Scientist: The target is large ribosomal subunit protein uL10 from Pseudomonadota.

Target sequence: MNREGKAQLVAELNSALQETSVLLVVQYRGMTVAQADKLRNAIREAGGSYRVAKNTLIRRATADTSFSDVDQFLGGPVGIAWGPEPVALAKAVSETAKGVEPLKVIGGVLDGKAIDENGVKALSSLPSREELLAKLLGTMMNPVSGFVRVLNGVPTGFVRVLNGIAEKRQEEAA

Starting minibinder: SSEIAAMILIIVLFRILKDIAKERGEDLEEVYKRLRRALKRALKKEKDPKKRKTIRMAMKYNKEKIVEARAEKAANQ

Co-folded model of the target and the binder:
Amino acid sequence: MNREGKAQLVAELNSALQETSVLLVVQYRGMTVAQADKLRNAIREAGGSYRVAKNTLIRRATADTSFSDVDQFLGGPVGIAWGPEPVALAKAVSETAKGVEPLKVIGGVLDGKAIDENGVKALSSLPSREELLAKLLGTMMNPVSGFVRVLNGVPTGFVRVLNGIAEKRQEEAA
Amino acid sequence: SSEIAAMILIIVLFRILKDIAKERGEDLEEVYKRLRRALKRALKKEKDPKKRKTIRMAMKYNKEKIVEARAEKAANQ
Repeated sequence: MNREGKAQLVAELNSALQETSVLLVVQYRGMTVAQADKLRNAIREAGGSYRVAKNTLIRRATADTSFSDVDQFLGGPVGIAWGPEPVALAKAVSETAKGVEPLKVIGGVLDGKAIDENGVKALSSLPSREELLAKLLGTMMNPVSGFVRVLNGVPTGFVRVLNGIAEKRQEEAA
Repeated sequence: SSEIAAMILIIVLFRILKDIAKERGEDLEEVYKRLRRALKRALKKEKDPKKRKTIRMAMKYNKEKIVEARAEKAANQ
């Protein structure tokens, strides 16, 4: 890619990040063409975009944005996924990674906060946007009450799902 | 950890709340202030230490969001 093509990529990424809430970083090395197509399709269905790009270009595109903390995840060759729907995107990438051994989730940035691999897993385990919207609105259409109700209920269930298999065994040793 | 999961949920819920407020044409600062009051009430009633911690995390994040909403409102006037 020449200098003009690199500058265009940086500008396109920077512009796209204005409309995005999440930027995820994955390790892609070792994927077949078919596996890469599967990932790209899953991300597209989640409303997101995916690209393999050099770390220096990613750094340039994110430097003046709330995604600048992505830099900590840019070690070695990576692919990036981004989009407006954080839960859907995290689910798409995480579910694909279960069936595609070379694909590893490294981390990402969600609304200006860096999240590691466990954070992406947590994000992928949340109820869908539609489910959360229904819970927040309820029959009374009062999203503030719904927010508190979900906060009290969903975090407990969410933690049980994550802990009930692996983390519970690990953390009981204290 | 459970703290990471709680923070992720909080961020996502605030995004959805913002979308709802925007769709309804509501003053986002006032929506977050109503949420602040609801969170304070919930904290007073909650006895589970884990749930109490999550509520406090949401209150801290809510404080940041009130400041952001106020600044955006001032900039748009």

Colleague: All structures and outcomes here are computed predictions, not experimental measurements.

Scientist: What does I11L+R15V+Y61R do? Binder I11 touches target L110, D111 and K113, R15 meets target S21 and salt-bridges D111, and Y61 rests on target K113.

Colleague: Computed binding goes up sharply, making this the incumbent. L11 keeps the same neighbours, V15 adds target P86, and the bridge to target D111 passes to binder R61 and K65. Position 15 may prefer nonpolar packing, though no swap earns sole credit.

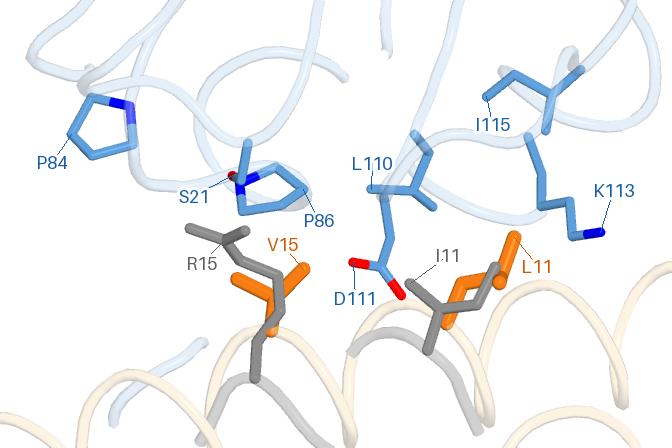
R15V and I11L near target S21, P86, L110 and D111, with old side chains gray, new ones orange and target residues blue. Dashes in these pictures mark polar contacts in a single prediction; the text counts only contacts that most of the models share.

Scientist: And D19W+L35V? Binder D19 pairs with target R129, while L35 touches target V144 and F147.

Colleague: It is inferior by the score. W19 trades the salt bridge for packing against target L133, and V35 keeps its partners. Either the bulky ring or the shorter valine could be responsible.

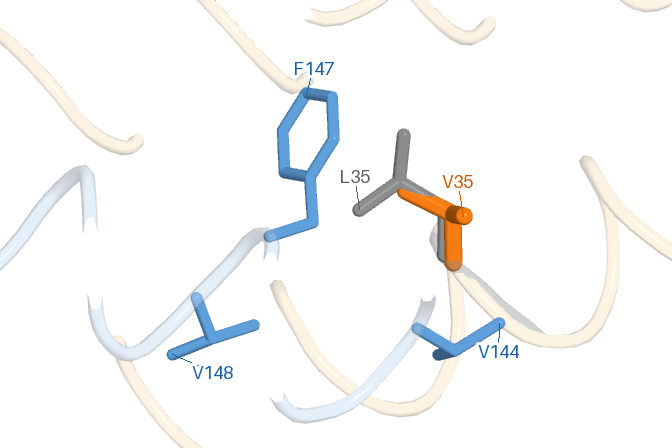
L35V beside target V144, F147 and V148.

Scientist: What about L9V+V15S+I55V? Binder L9 touches target L126 and V150, V15 meets target S21, P86 and D111, and I55 grazes target N152.

Colleague: This is predicted to weaken binding greatly. V9 exchanges target V150 for V154 and F158, and V55 stays peripheral. S15 hydrogen-bonds to target S21, perhaps a poor return for lost packing.

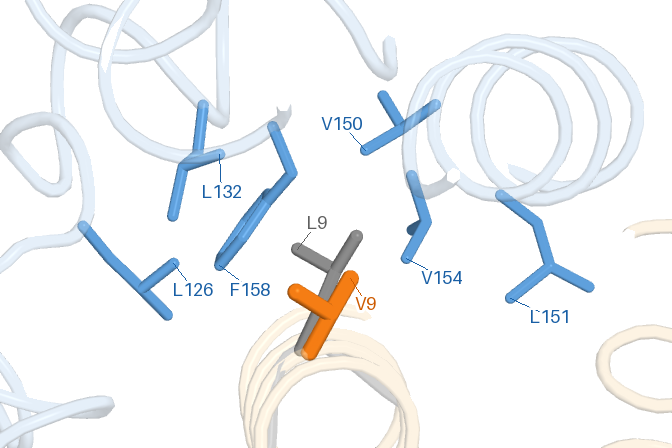
L9V among target L126, V150, V154 and F158.

Scientist: How does L11V+L17Y fare? Binder L11 spans target L110, D111 and K113, and L17 lies against target P143 and F147.

Colleague: Computed binding goes down. Y17 adds target V144, but V11 retains only target L110, suggesting valine lacks the reach.

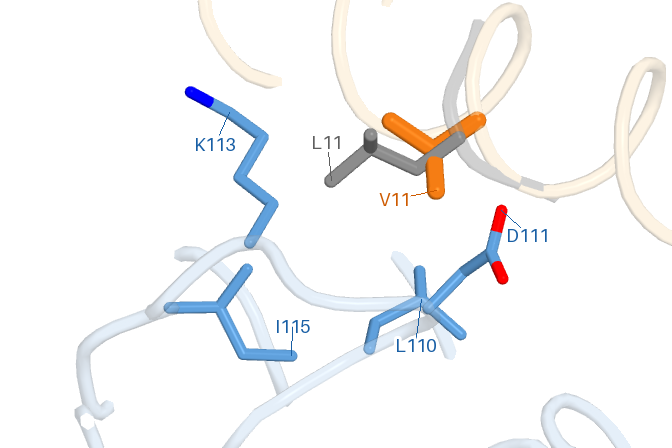
L11V beside target L110, D111 and K113.

Scientist: And I8A+L11F+L13V? Binder I8 nestles among target L110, I115, G119, A122 and L123, L11 lies by target L110, and L13 touches target L136, F147 and V150.

Colleague: That design is far inferior by the score. A8 hardly reaches its patch, F11 turns toward target S21 and P86, and V13 loses target V150. The smaller side chains probably leave hydrophobic surface uncovered.

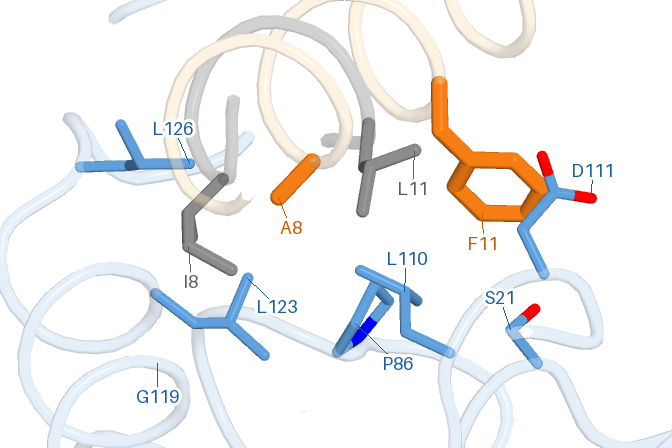
L11F and I8A near target P86, L110 and L123.

Scientist: What of I8Y+A38Q+E64D? Binder I8 fills that patch, A38 skims target V144 and V148, and E64 salt-bridges target K113.

Colleague: Computed binding drops steeply. The binder shifts, with Y8 moving toward target P86 and V87, Q38 hydrogen-bonding to target S145, and D64 losing the bridge. Tyrosine may be too large for isoleucine's place.

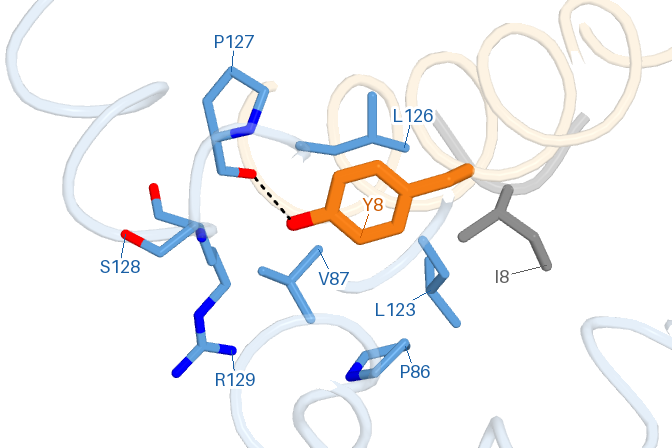
I8Y near target P86, V87 and L123, with the old binder overlaid on the new pose.

Scientist: And V15I+A38E? Binder V15 touches target S21, P86 and D111, while A38 makes only glancing contact.

Colleague: Computed binding is essentially unchanged, so the incumbent stays. I15 exchanges target P86 for L110, and E38 meets target V144. Isoleucine seems a comparable nonpolar filler.

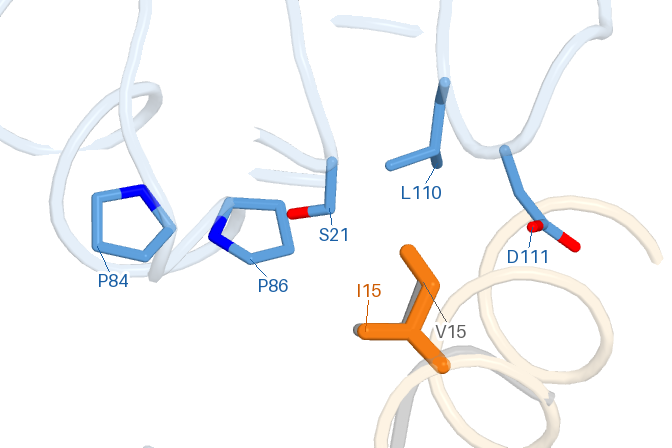
V15I beside target S21, P86, L110 and D111.

Scientist: What does R34E+A58Y do? Binder R34 touches target V144, and A58 brushes target F147 and L151.

Colleague: It is predicted to strengthen binding and becomes the incumbent. The pose changes: E34 meets target V161, Y58 covers target V154, P155 and F158, and binder L13 and F14 also gain target F158. The new ring plausibly anchors a hydrophobic cluster, although its effect is not isolated.

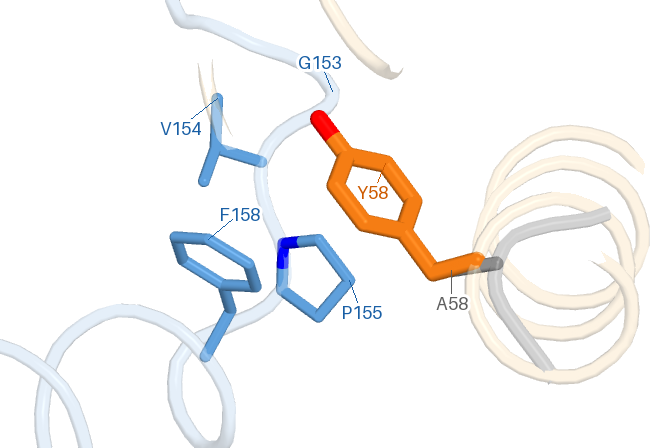
A58Y near target V154, P155 and F158, with the old binder overlaid on the new pose.

Scientist: And L13F+A38H? Binder L13 now touches target V154 and F158, and A38 sits against target G157.

Colleague: By the score, it is inferior. The binder moves, F13 meets target P155 and F158, and H38 merely grazes target F147. Larger side chains may crowd this closely packed region.

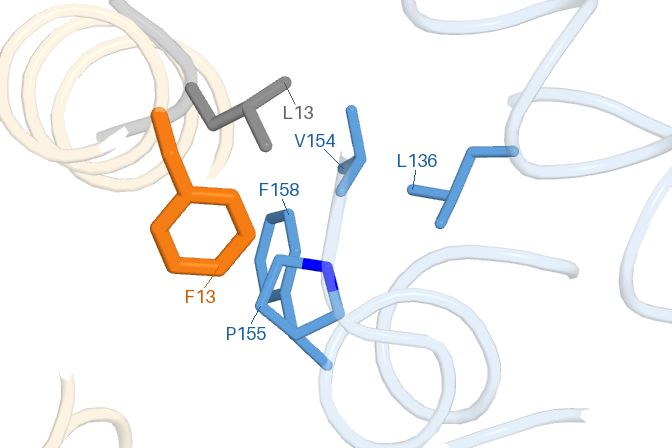
L13F near target V154, P155 and F158.

Scientist: How about L17M+V31K+R61Y? Binder L17 touches target F158 and L162, V31 meets target I165, and R61 salt-bridges target D111.

Colleague: Computed binding goes far down. In an altered pose, M17 lies on target V144 and F147, and K31 skims target V144. Y61 hydrogen-bonds to target D111 but lacks a charge. Losing both the bridge and packing around target F158 probably matters.

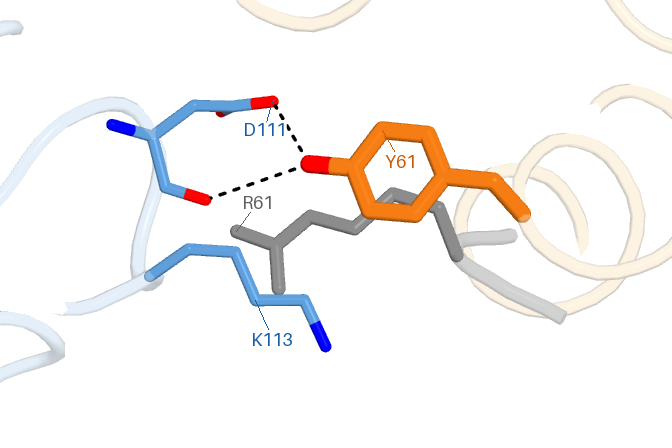
R61Y beside target D111 and K113.

Scientist: And I16A+E64R? Binder I16 rests on target R129, L132 and L133, while E64 pairs with target K113.

Colleague: These swaps are predicted to weaken binding substantially. The binder repositions, A16 keeps only target L133, and R64 finds no stable partner. Alanine likely leaves a gap, and arginine cannot pair with lysine.

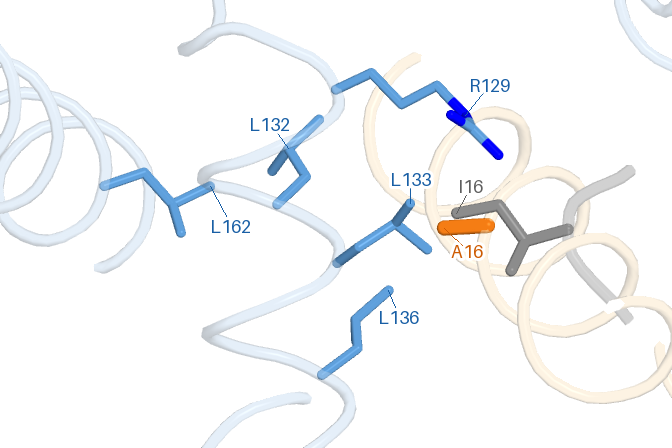
I16A near target R129, L132 and L133.

Scientist: What happens with R24Q+V31A? Binder R24 hydrogen-bonds to the backbone of target I165 and A166, and V31 also touches target I165.

Colleague: Computed binding falls. Q24 only brushes target G164 and I165, and A31 has no lasting contact. Both may be too short to hold this target helix.

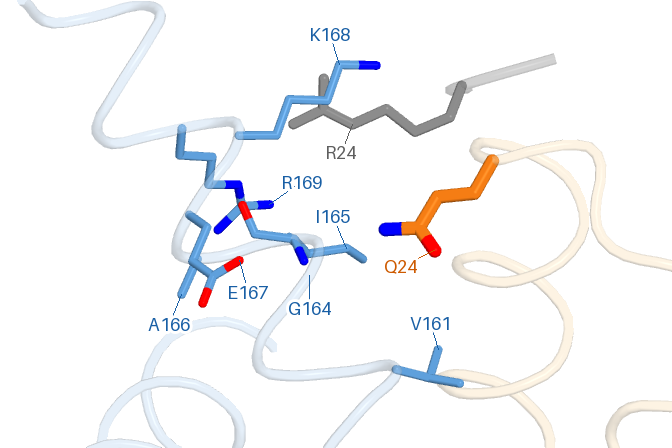
R24Q near target G164, I165, A166 and R169.

Scientist: And L9F+V15K? Binder L9 touches target L126, and V15 covers target S21, P86 and D111.

Colleague: The result is far inferior by the score. F9 adds target L132 and K135, while K15 hydrogen-bonds to target P84's backbone without pairing with D111. The contacts don't readily explain so large a drop, though burying a charge could contribute.

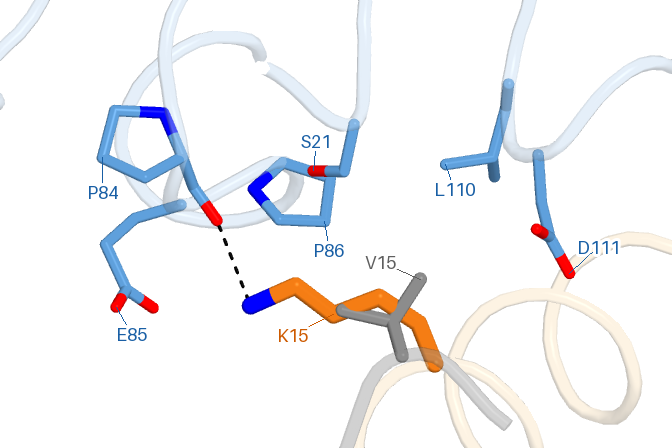
V15K near target S21, P84, P86 and D111.

Scientist: What about V15I+A38L+R61Q? Binder V15 sits by target P86, A38 meets target G157, and R61 bridges to target D111.

Colleague: It is predicted to weaken binding. In a shifted pose, I15 reaches target L110, L38 meets target M140 and F158, and Q61 scarcely touches target D111. Since I15 appears tolerated earlier, the lost bridge or bulk at 38 seems the likelier cause.

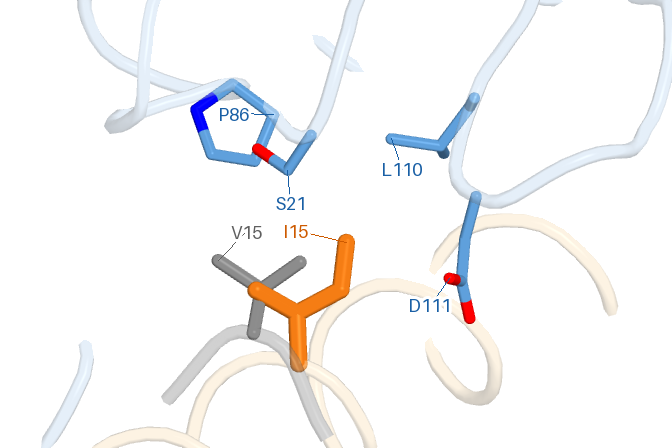
V15I among target S21, P86, L110 and D111.

Scientist: And I20D+K65R? Binder I20 lies against target L133 and I165, and K65 salt-bridges target D111.

Colleague: Computed binding goes down. R65 preserves the bridge, but D20 only skims target R129 and I165. A carboxylate probably suits these hydrophobic neighbours poorly.

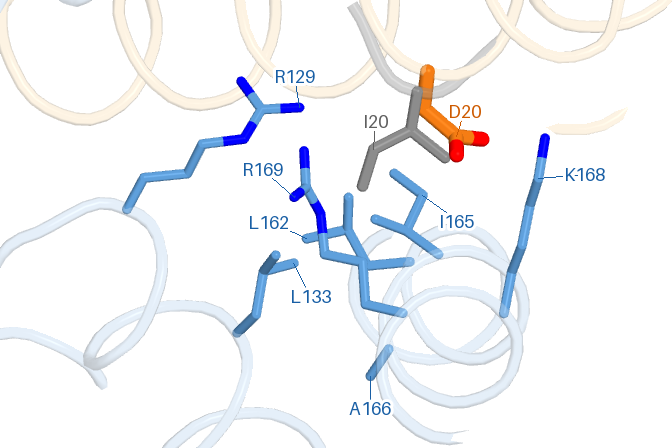
I20D near target R129, L133 and I165.

Scientist: How does D19E+E23V+K65R fare? Binder D19 and K65 pair with target R129 and D111 respectively, and E23 grazes target R129 and R169.

Colleague: By the score, it is greatly inferior. Both bridges survive and V23 brushes target R169, although binder E26 loses its bridge to target K168. These modest changes leave the size of the loss unexplained.

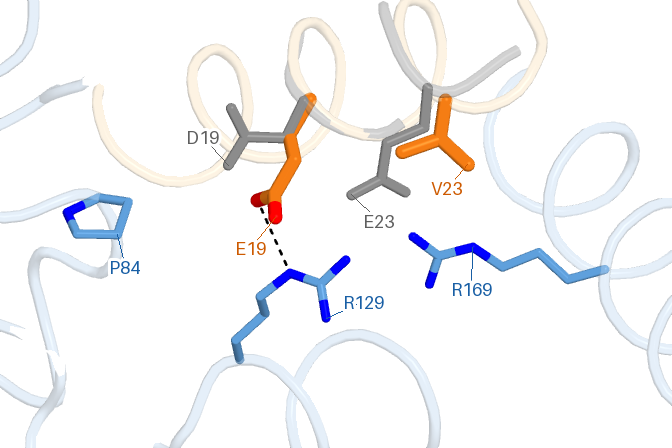
D19E and E23V near target R129 and R169.

Scientist: And V31K+E34Q+R61K? Binder V31, E34 and R61 engage target I165, V161 and D111 respectively.

Colleague: The combination is predicted to weaken binding. The binder shifts, leaving K31 and Q34 grazing target L151, and K61 without a steady partner. Positive charge alone may be insufficient at 61, where arginine also hydrogen-bonds to the target backbone.

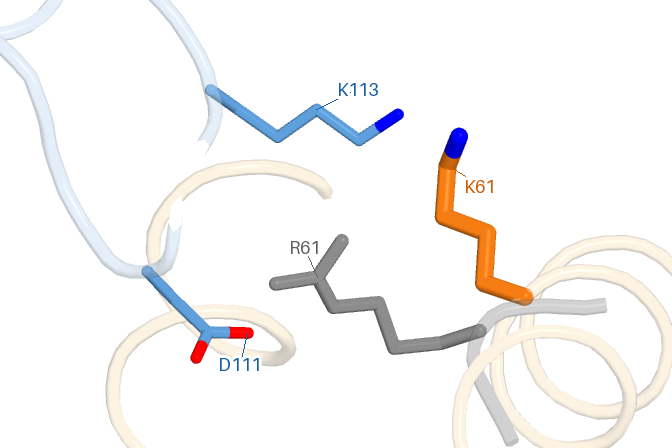
R61K beside target D111 and K113.

Scientist: What does I16L+I20L do? Binder I16 touches target R129, L132 and L133, and I20 meets target L133 and I165.

Colleague: Computed binding holds about level, and the incumbent stays. L16 keeps target R129 and L133, while L20 meets target L162, I165 and A166, so similar hydrophobics seem acceptable. Binder D19 loses its bridge to target R129, suggesting that pairing is dispensable.

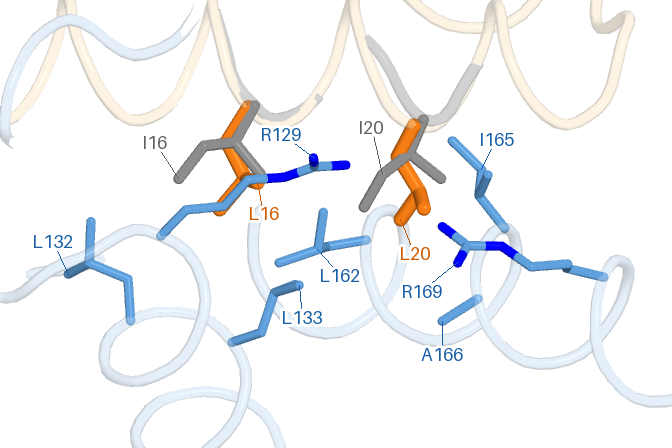
I20L and I16L near target R129, L133, L162 and I165.

Scientist: Which design is best overall?

Colleague: The incumbent, carrying I11L+R15V+R34E+A58Y+Y61R, is far superior to the start by the score, and its interface is confidently predicted.

Final sequence: SSEIAAMILILVLFVILKDIAKERGEDLEEVYKELRRALKRALKKEKDPKKRKTIRMYMKRNKEKIVEARAEKAANQ

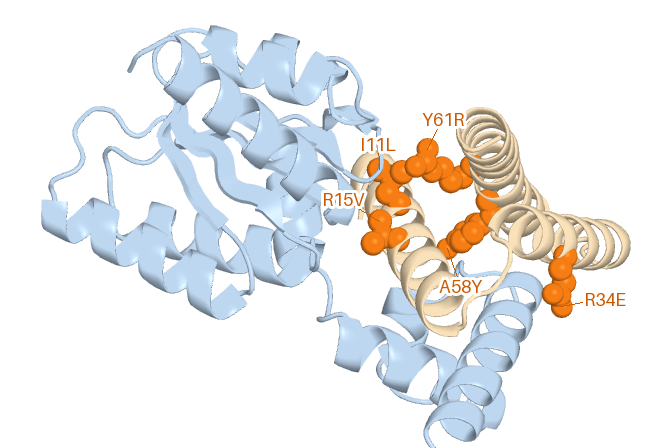
The final complex, with the target pale blue, the binder pale orange and changed side chains as orange spheres.

Scientist: What does this target want from a binder?

Colleague: The predictions favor a long hydrophobic face on the first helix. That means binder I8 against target I115 and L123, L11 reaching target L110, valine or isoleucine at 15, and isoleucine or leucine at 16 and 20. Binder L13, F14, L17, L35 and Y58 gather around target F158, while V31 and R24 hold target I165. They also favor complementary charges, with binder R61 and K65 at target D111 and binder E64 at target K113.

Because the swaps come in groups, rules for single positions remain inferences. Still, the predictions argue against shrinking the hydrophobic anchors, placing aromatic rings at binder 8, 9 or 13, putting polar or charged side chains at 15, 20 or 31, and replacing arginine at 24 or 61.